Nanobody edits against an Actinomadura anti-anti-sigma regulatory factor

The target is an anti-anti-sigma regulatory factor from Actinomadura: MRTPFTTPSGISVKFSPRQTVLRLPAVFGLANYDDLRDCSRRLLDDGTPAMVLDLTGCEYCDPSTMEAILRLHIHVSEVDTPLSLRLPASGTVPRVCATTGVSRVVPVEETGADGPPTHLHGRFRR

The starting nanobody, numbered sequentially rather than by an antibody scheme, is: QVQLVESGGGLVQTGDSLRLSCAASGRTDSINLMGWFRQAPGKERELVAAILKVFSFKYYADFAKGRFTISRDNAKNMLYLRMSSLKPEDTAVYYCAAKENVKGVGVFKNIDYWGQGTQVTVSS

Predicted complex (target, then binder):
């Protein structure tokens, strides 16, 4: 569990005492979907306290990506494990999450958890 | 306030099909999840299928996949569950459910509104 690894389809898994982070590859497609499902189920069986789906390296996402995120969220929710999304600051991925409504279901990490505090949160409109 | 009224239950034989309906009324615009749950005698209430408003995403319990179909008619404020290839194990009271806030853990927990339930009995 504690040793980081990469799945056959390129999903990078890293562990910490507080959470397990699954980083998606630049292109998310059908092969990644099954791999994400299988990997996440095994990680949940091993008892992770929280899960983060990291899309900061994802360059392409489509409606099937959003469906996979929702399906993952439902599965982790059934075992009372929190799931959150780590999104790029700008671009297509956060826009699609907002327009599809995925961010109203799956919590999104606030920007800069390990960086300097940002005062921009209250100054921007969605 | 939202009211949910189920209909379509009854006694059927193994292998039959049945369609459950749920009429929703009231302030339905705030509902982000609608679904069907069931409770067999001596068992806990369990999810059968749900539709989230977001992406019109449909979710099925494992026992329902391939046999049950959930659908929604937004114009009529109706939720449906078509059940096919029914088995005696499907015998239960079926409840329509609706939930406003689906963000975070517990998507299928803390349901805000329940119908009164409709009995489905599948004889061998």

All structures and binding outcomes here are computed predictions, and none has been checked by experiment.

The first variant carries F108Y, and its predicted binding worsens sharply. In the starting design, F108 of the binder's CDR3 rests against target I74 and E78. With tyrosine there, the complex cannot be placed reliably. The only addition is a hydroxyl, so the site may lack room or a partner for a polar tip.

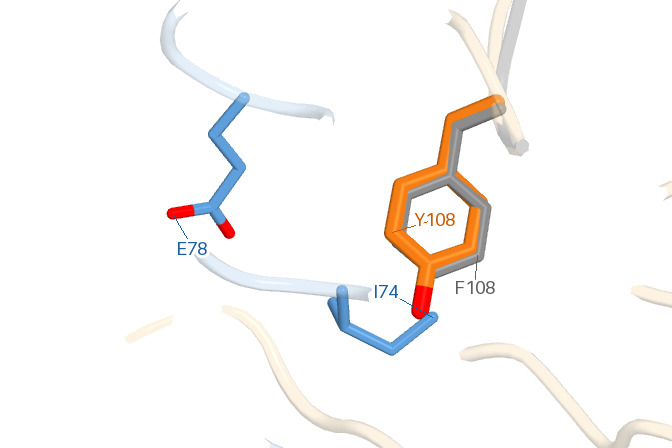
F108Y beside target I74 and E78, with the old side chain gray, the new one orange and target residues blue. The close-ups each come from a single predicted structure, whose polar contacts are dashed; the description keeps to bonds found in a majority of the models.

With Y59A, the binder likely ranks below the current lead, still the starting design. The CDR2 tyrosine lies against target I74 and H75, whereas alanine only grazes I74. A methyl group is probably too short to cover this part of the helix.

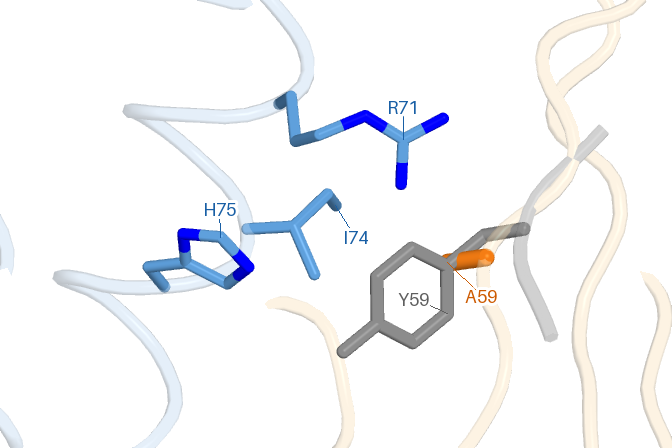
Y59A with target R71, I74 and H75.

With F57R in place, the binder is predicted to fall far short of the current lead. F57 in CDR2 spans target E67, L70, R71 and I74, and the arginine variant finds no dependable binding position. The ring plausibly suits the nonpolar L70 and I74, while arginine would bring positive charge close to target R71.

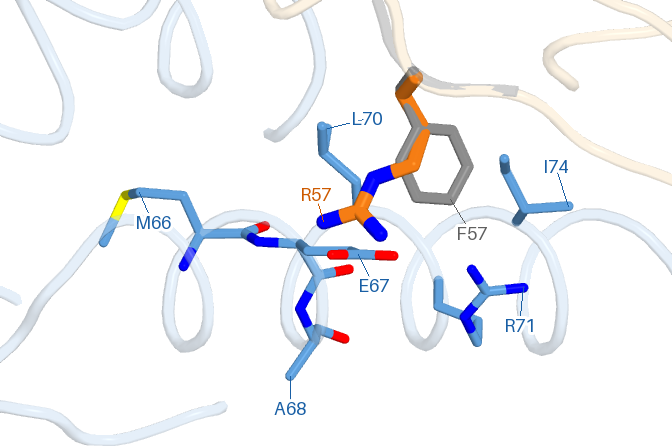
F57R laid onto the earlier design's pose, with target E67, L70, R71 and I74.

Predicted affinity after the CDR3 edits G104S, V105A and V107I is reduced. Binder G104 makes backbone hydrogen bonds to target H73 and V105, but serine only brushes H73 and S77. Alanine at 105 gives up the valine's snug contact with target D80 and P82. I107 still meets H73 and S77, without the backbone hydrogen bond to S77. Lost backbone bonding may explain the decline, though no edit can be singled out.

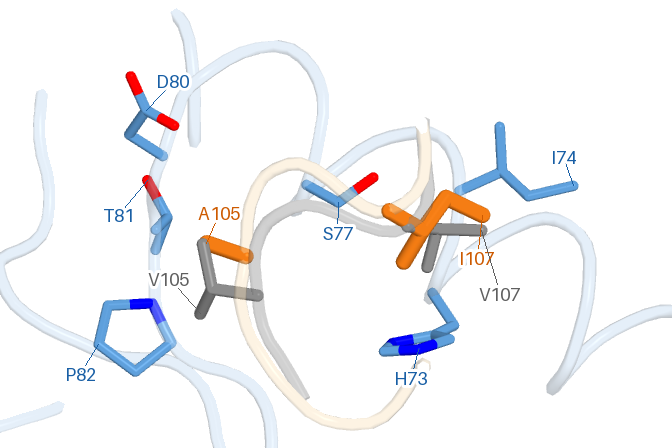
V107I and V105A with target H73, S77, D80 and P82.

The K109N variant is expected to bind less tightly than the current lead. K109 in CDR3 forms a salt bridge with target D80, while the shorter, neutral asparagine makes no lasting contact. The bond from binder G104 to target H73 also goes, although binder V102 gains one there. The acidic D80 seems to call for reach and positive charge.

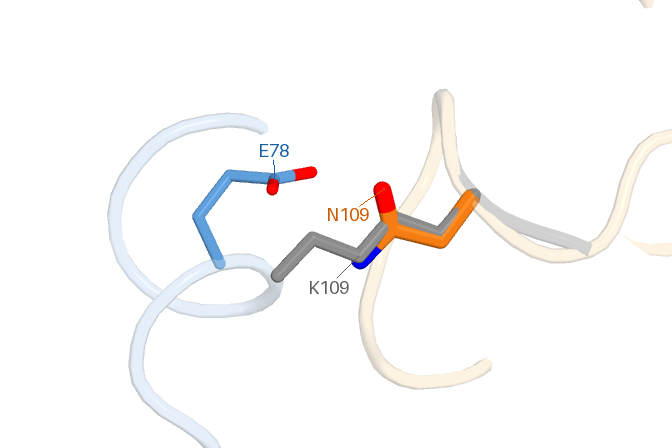
K109N near target E78, with the old binder laid onto the new pose.

Introduced into this binder, F108D is a predicted setback. Aspartate keeps none of the ring's steady contact with target I74 and E78. The binder shifts, and its Y59 leaves target H75. A carboxylate is probably a poor neighbour for both the nonpolar I74 and the acidic E78.

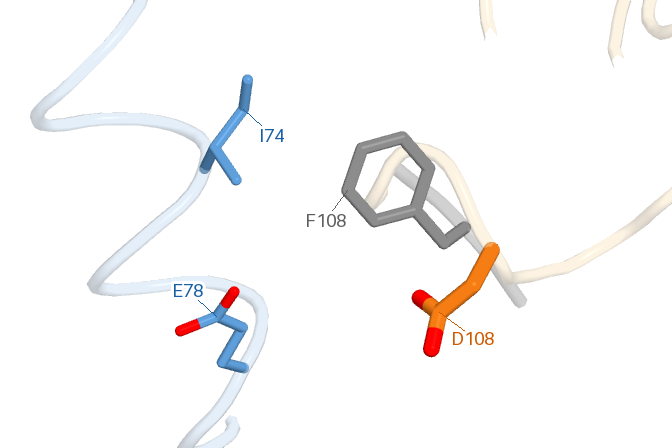
F108D with target I74 and E78.

When V54W, F57H and V102Q are made together, modelled binding worsens greatly. No trustworthy complex emerges. In the lead, binder V54 nestles among target L70, G101, V102 and V105, F57 covers the helix, and binder V102 touches target V105. Tryptophan may crowd the first site, and histidine and glutamine add polarity at the others, but their effects cannot be separated.

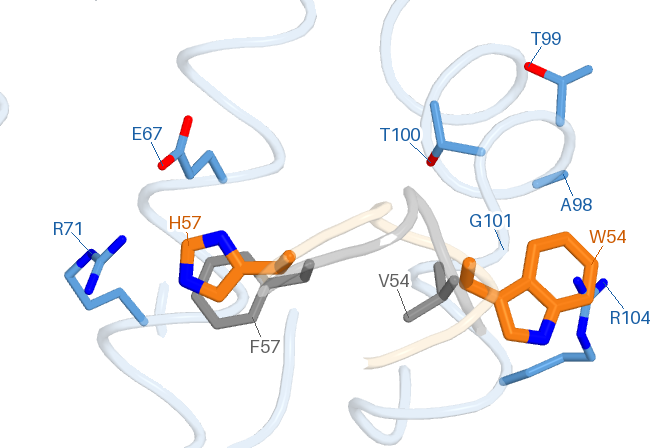
V54W and F57H laid onto the earlier design's pose, with target E67, R71, T100, G101 and R104.

With Y59I, K103Y and G104H, the binder likely ranks beneath the current lead. I59 keeps target I74 but misses H75. In CDR3, Y103 lies against target R104, V105 and P107, just as the lysine does. H104 only skims target H73 and lacks the glycine's backbone hydrogen bonds. The losses at 59 and 104 are the more plausible causes.

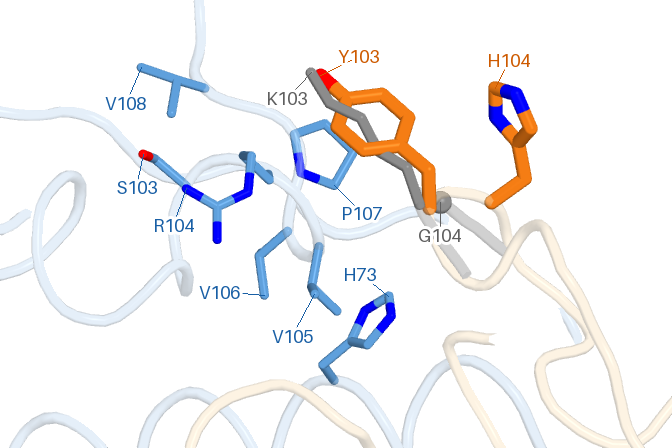
K103Y and G104H with target H73, R104, V105 and P107.

With Y59N and F108N in place, the binder is predicted to underperform the current lead by a wide margin. Both original rings sit against target I74, and with asparagines the binding position becomes uncertain. Small polar amides would probably leave that hydrophobic residue poorly covered.

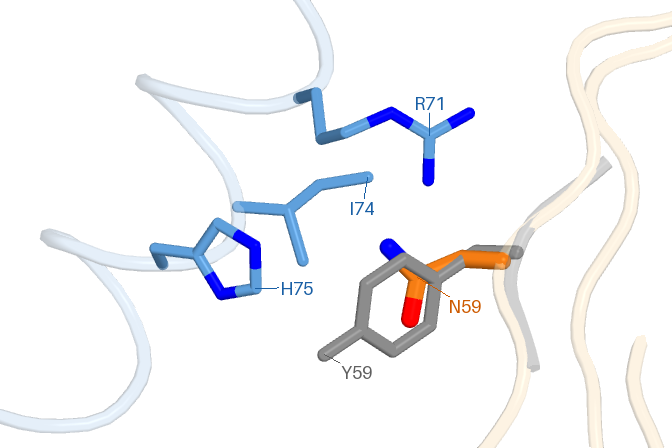
Y59N laid onto the earlier design's pose, with target R71, I74 and H75.

Computed affinity after L52W and G106S is greatly reduced. In the lead, L52 of CDR2 touches target V105, and the backbone of G106 in CDR3 hydrogen-bonds to target S77. The variant yields no reliable complex to inspect. Tryptophan could be too bulky, or serine could disfavor a loop shape that glycine allows.

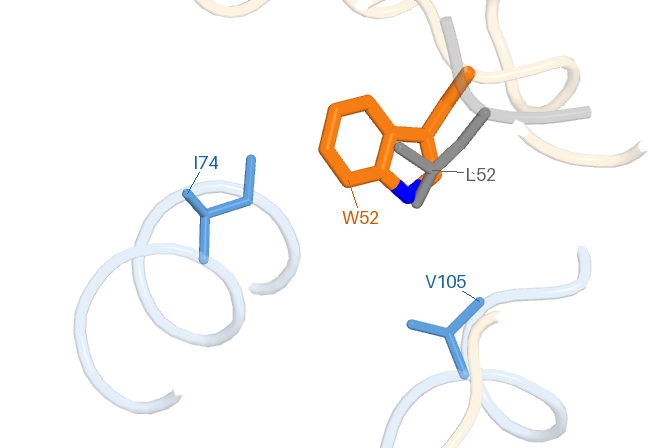
L52W with target I74 and V105.

The F55L variant is predicted to bind more tightly than the current lead. This CDR2 phenylalanine contacts target P63, whereas leucine settles against target M66 and T100. The smaller branched side chain seems to fit better beside the methionine and threonine. F55L is carried forward in the new lead.

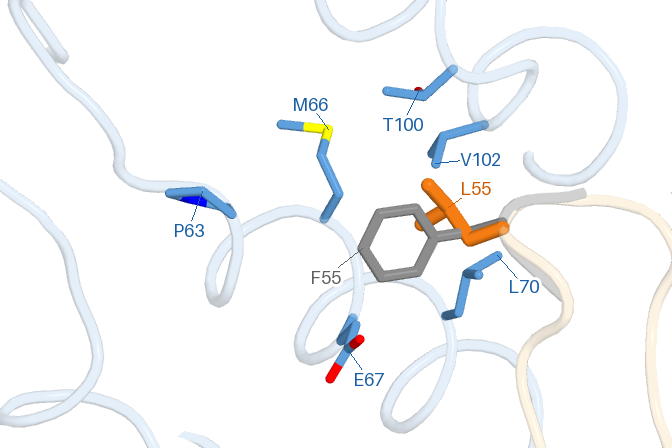
F55L with target P63, M66 and T100.

Introduced together, L55I and K103D are a predicted improvement. I55 keeps target M66 and T100 and also reaches E67 and L70. D103 stays on target V105 but lets go of P107. Elsewhere, binder Y59 gains a hydrogen bond to target H75, while binder G104 loses its bond to H73. Broader packing at 55 may help, as may removing a positive charge near target R104, though D103 forms no salt bridge. Both edits join the lead.

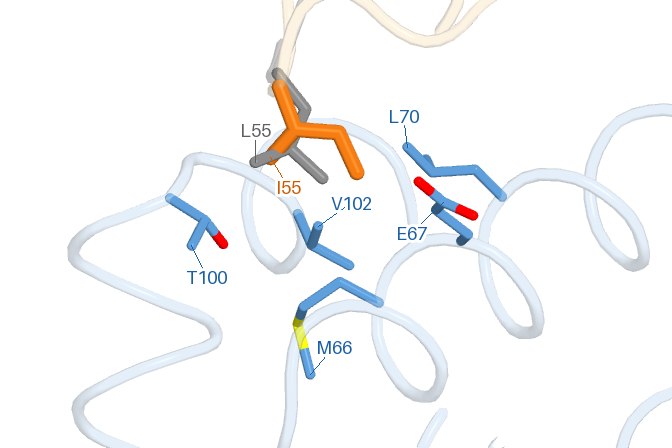
L55I with target M66, E67, L70 and T100.

For D103P, the prediction is that binding worsens markedly. Aspartate's contact with target V105 gives way to a backbone hydrogen bond from proline to target H73. The hydrogen bonds from binder V102 to H73 and from binder Y59 to H75 both disappear. Proline's rigid backbone may force CDR3 into a less suitable shape.

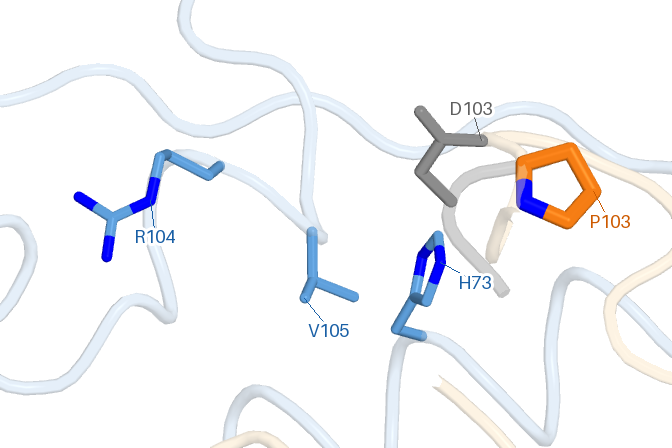
D103P with target H73, R104 and V105.

With V102I, F108L and K109R, the binder likely ranks above the current lead. I102 preserves the valine's contacts with target H73 and V105. L108 keeps target I74 and adds packing and a backbone hydrogen bond with E78. R109 retains the salt bridge to target D80, adds one to E78, and hydrogen-bonds to the backbone of S77 and E78. Arginine's broad charged tip seems well suited to this acidic helix end, but no edit is tested alone. All three enter the lead.

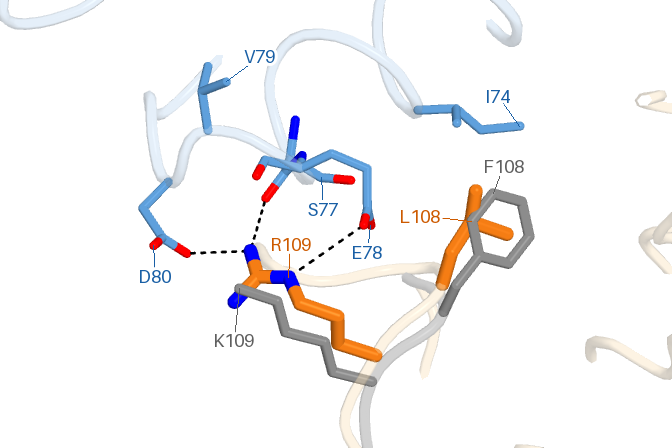
K109R and F108L with target I74, S77, E78 and D80.

With F57N and R109N in place, the binder is expected to do far worse than the current lead. No credible bound arrangement is found. The edits remove both the ring over target L70 and I74 and the charge that pairs with E78 and D80, and a short amide probably replaces neither.

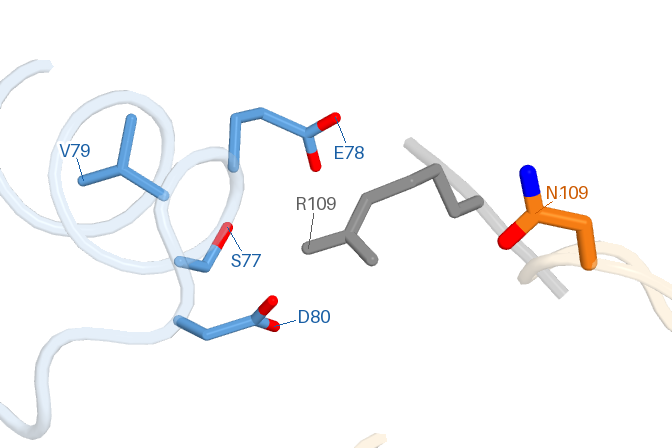
R109N laid onto the earlier design's pose, with target S77, E78 and D80.

Modelled affinity after F57L, D103G and R109Y is reduced. L57 holds target E67, L70 and R71 but no longer reaches I74. G103 makes only glancing contact with target H73 and V105. Y109 leans on target E78 without arginine's salt bridges or hydrogen bonds. New contacts from binder L52 to target I74 and from binder K58 to target R71 apparently do not make up the loss.

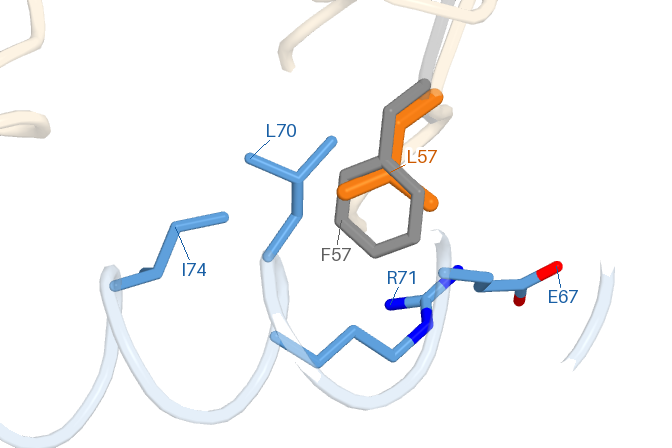
F57L with target E67, L70, R71 and I74.

The L108I variant is predicted to bind about as tightly as the current lead. Isoleucine leaves target I74 for S77, stays against E78, and moves its backbone hydrogen bond from E78 to S77. Binder D62 gains a salt bridge to target R41, while binder I102 loses its bond to H73. The gains and losses seem to balance, and the lead keeps L108.

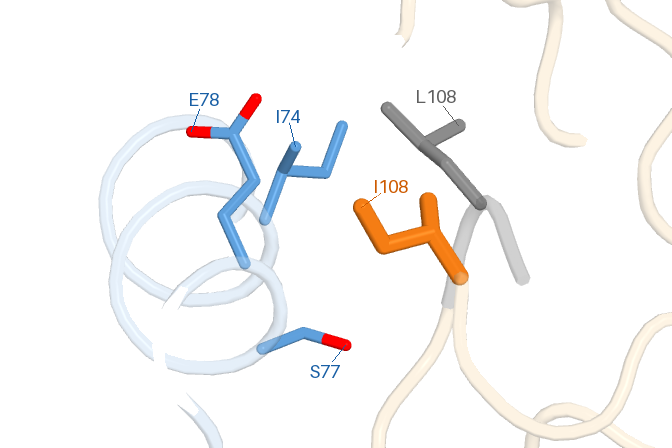
L108I with target I74, S77 and E78.

Introduced into the current lead, V107G is a large predicted setback. V107 sits against target H73 and S77, with backbone hydrogen bonds to S77 and E78, whereas glycine scarcely reaches S77. Binder G106 and L108 lose their backbone bonds to the target too. The valine probably steadies this whole stretch of CDR3.

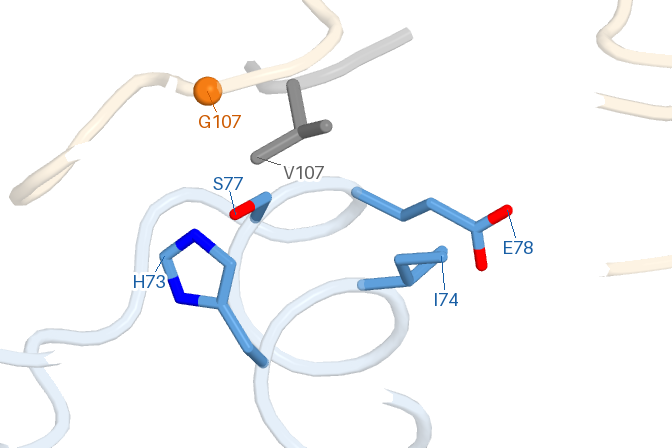
V107G with target H73, S77 and E78.

The best design overall carries F55I, V102I, K103D, F108L and K109R. It is predicted to bind far better than the starting nanobody, with a confidently modelled interface. Its sequence is: QVQLVESGGGLVQTGDSLRLSCAASGRTDSINLMGWFRQAPGKERELVAAILKVISFKYYADFAKGRFTISRDNAKNMLYLRMSSLKPEDTAVYYCAAKENIDGVGVLRNIDYWGQGTQVTVSS

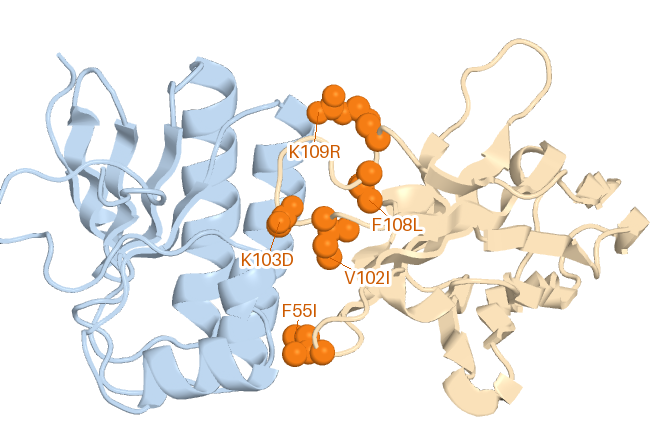
The whole final complex, with the target pale blue, the binder pale orange and side chains that differ from the start as orange spheres.

The predictions favor a binder that covers the target helix from M66 to E78 with largely nonpolar side chains. In CDR2, that means a branched aliphatic residue at 55 against target M66 and T100, phenylalanine at 57 over L70 and I74, and tyrosine at 59 against I74 and H75. Binder V54 fills the space by target L70, V102 and V105. Tryptophan at 52 or 54 appears only in combinations that fare much worse.

In CDR3, the predictions favor backbone hydrogen bonds to target H73, S77 and E78, with valine at 107 and the glycines at 104 and 106 kept, although those glycines are only changed alongside other edits. Binder position 102 takes valine or isoleucine against target V105. Position 108 suits leucine or isoleucine, and 109 suits a long, positively charged side chain facing target E78 and D80, with arginine in the best design. The changes to avoid are polar or charged replacements at 57 and 108, including tyrosine at 108, along with a short side chain at 59, proline at 103, glycine at 107 and loss of the charge at 109.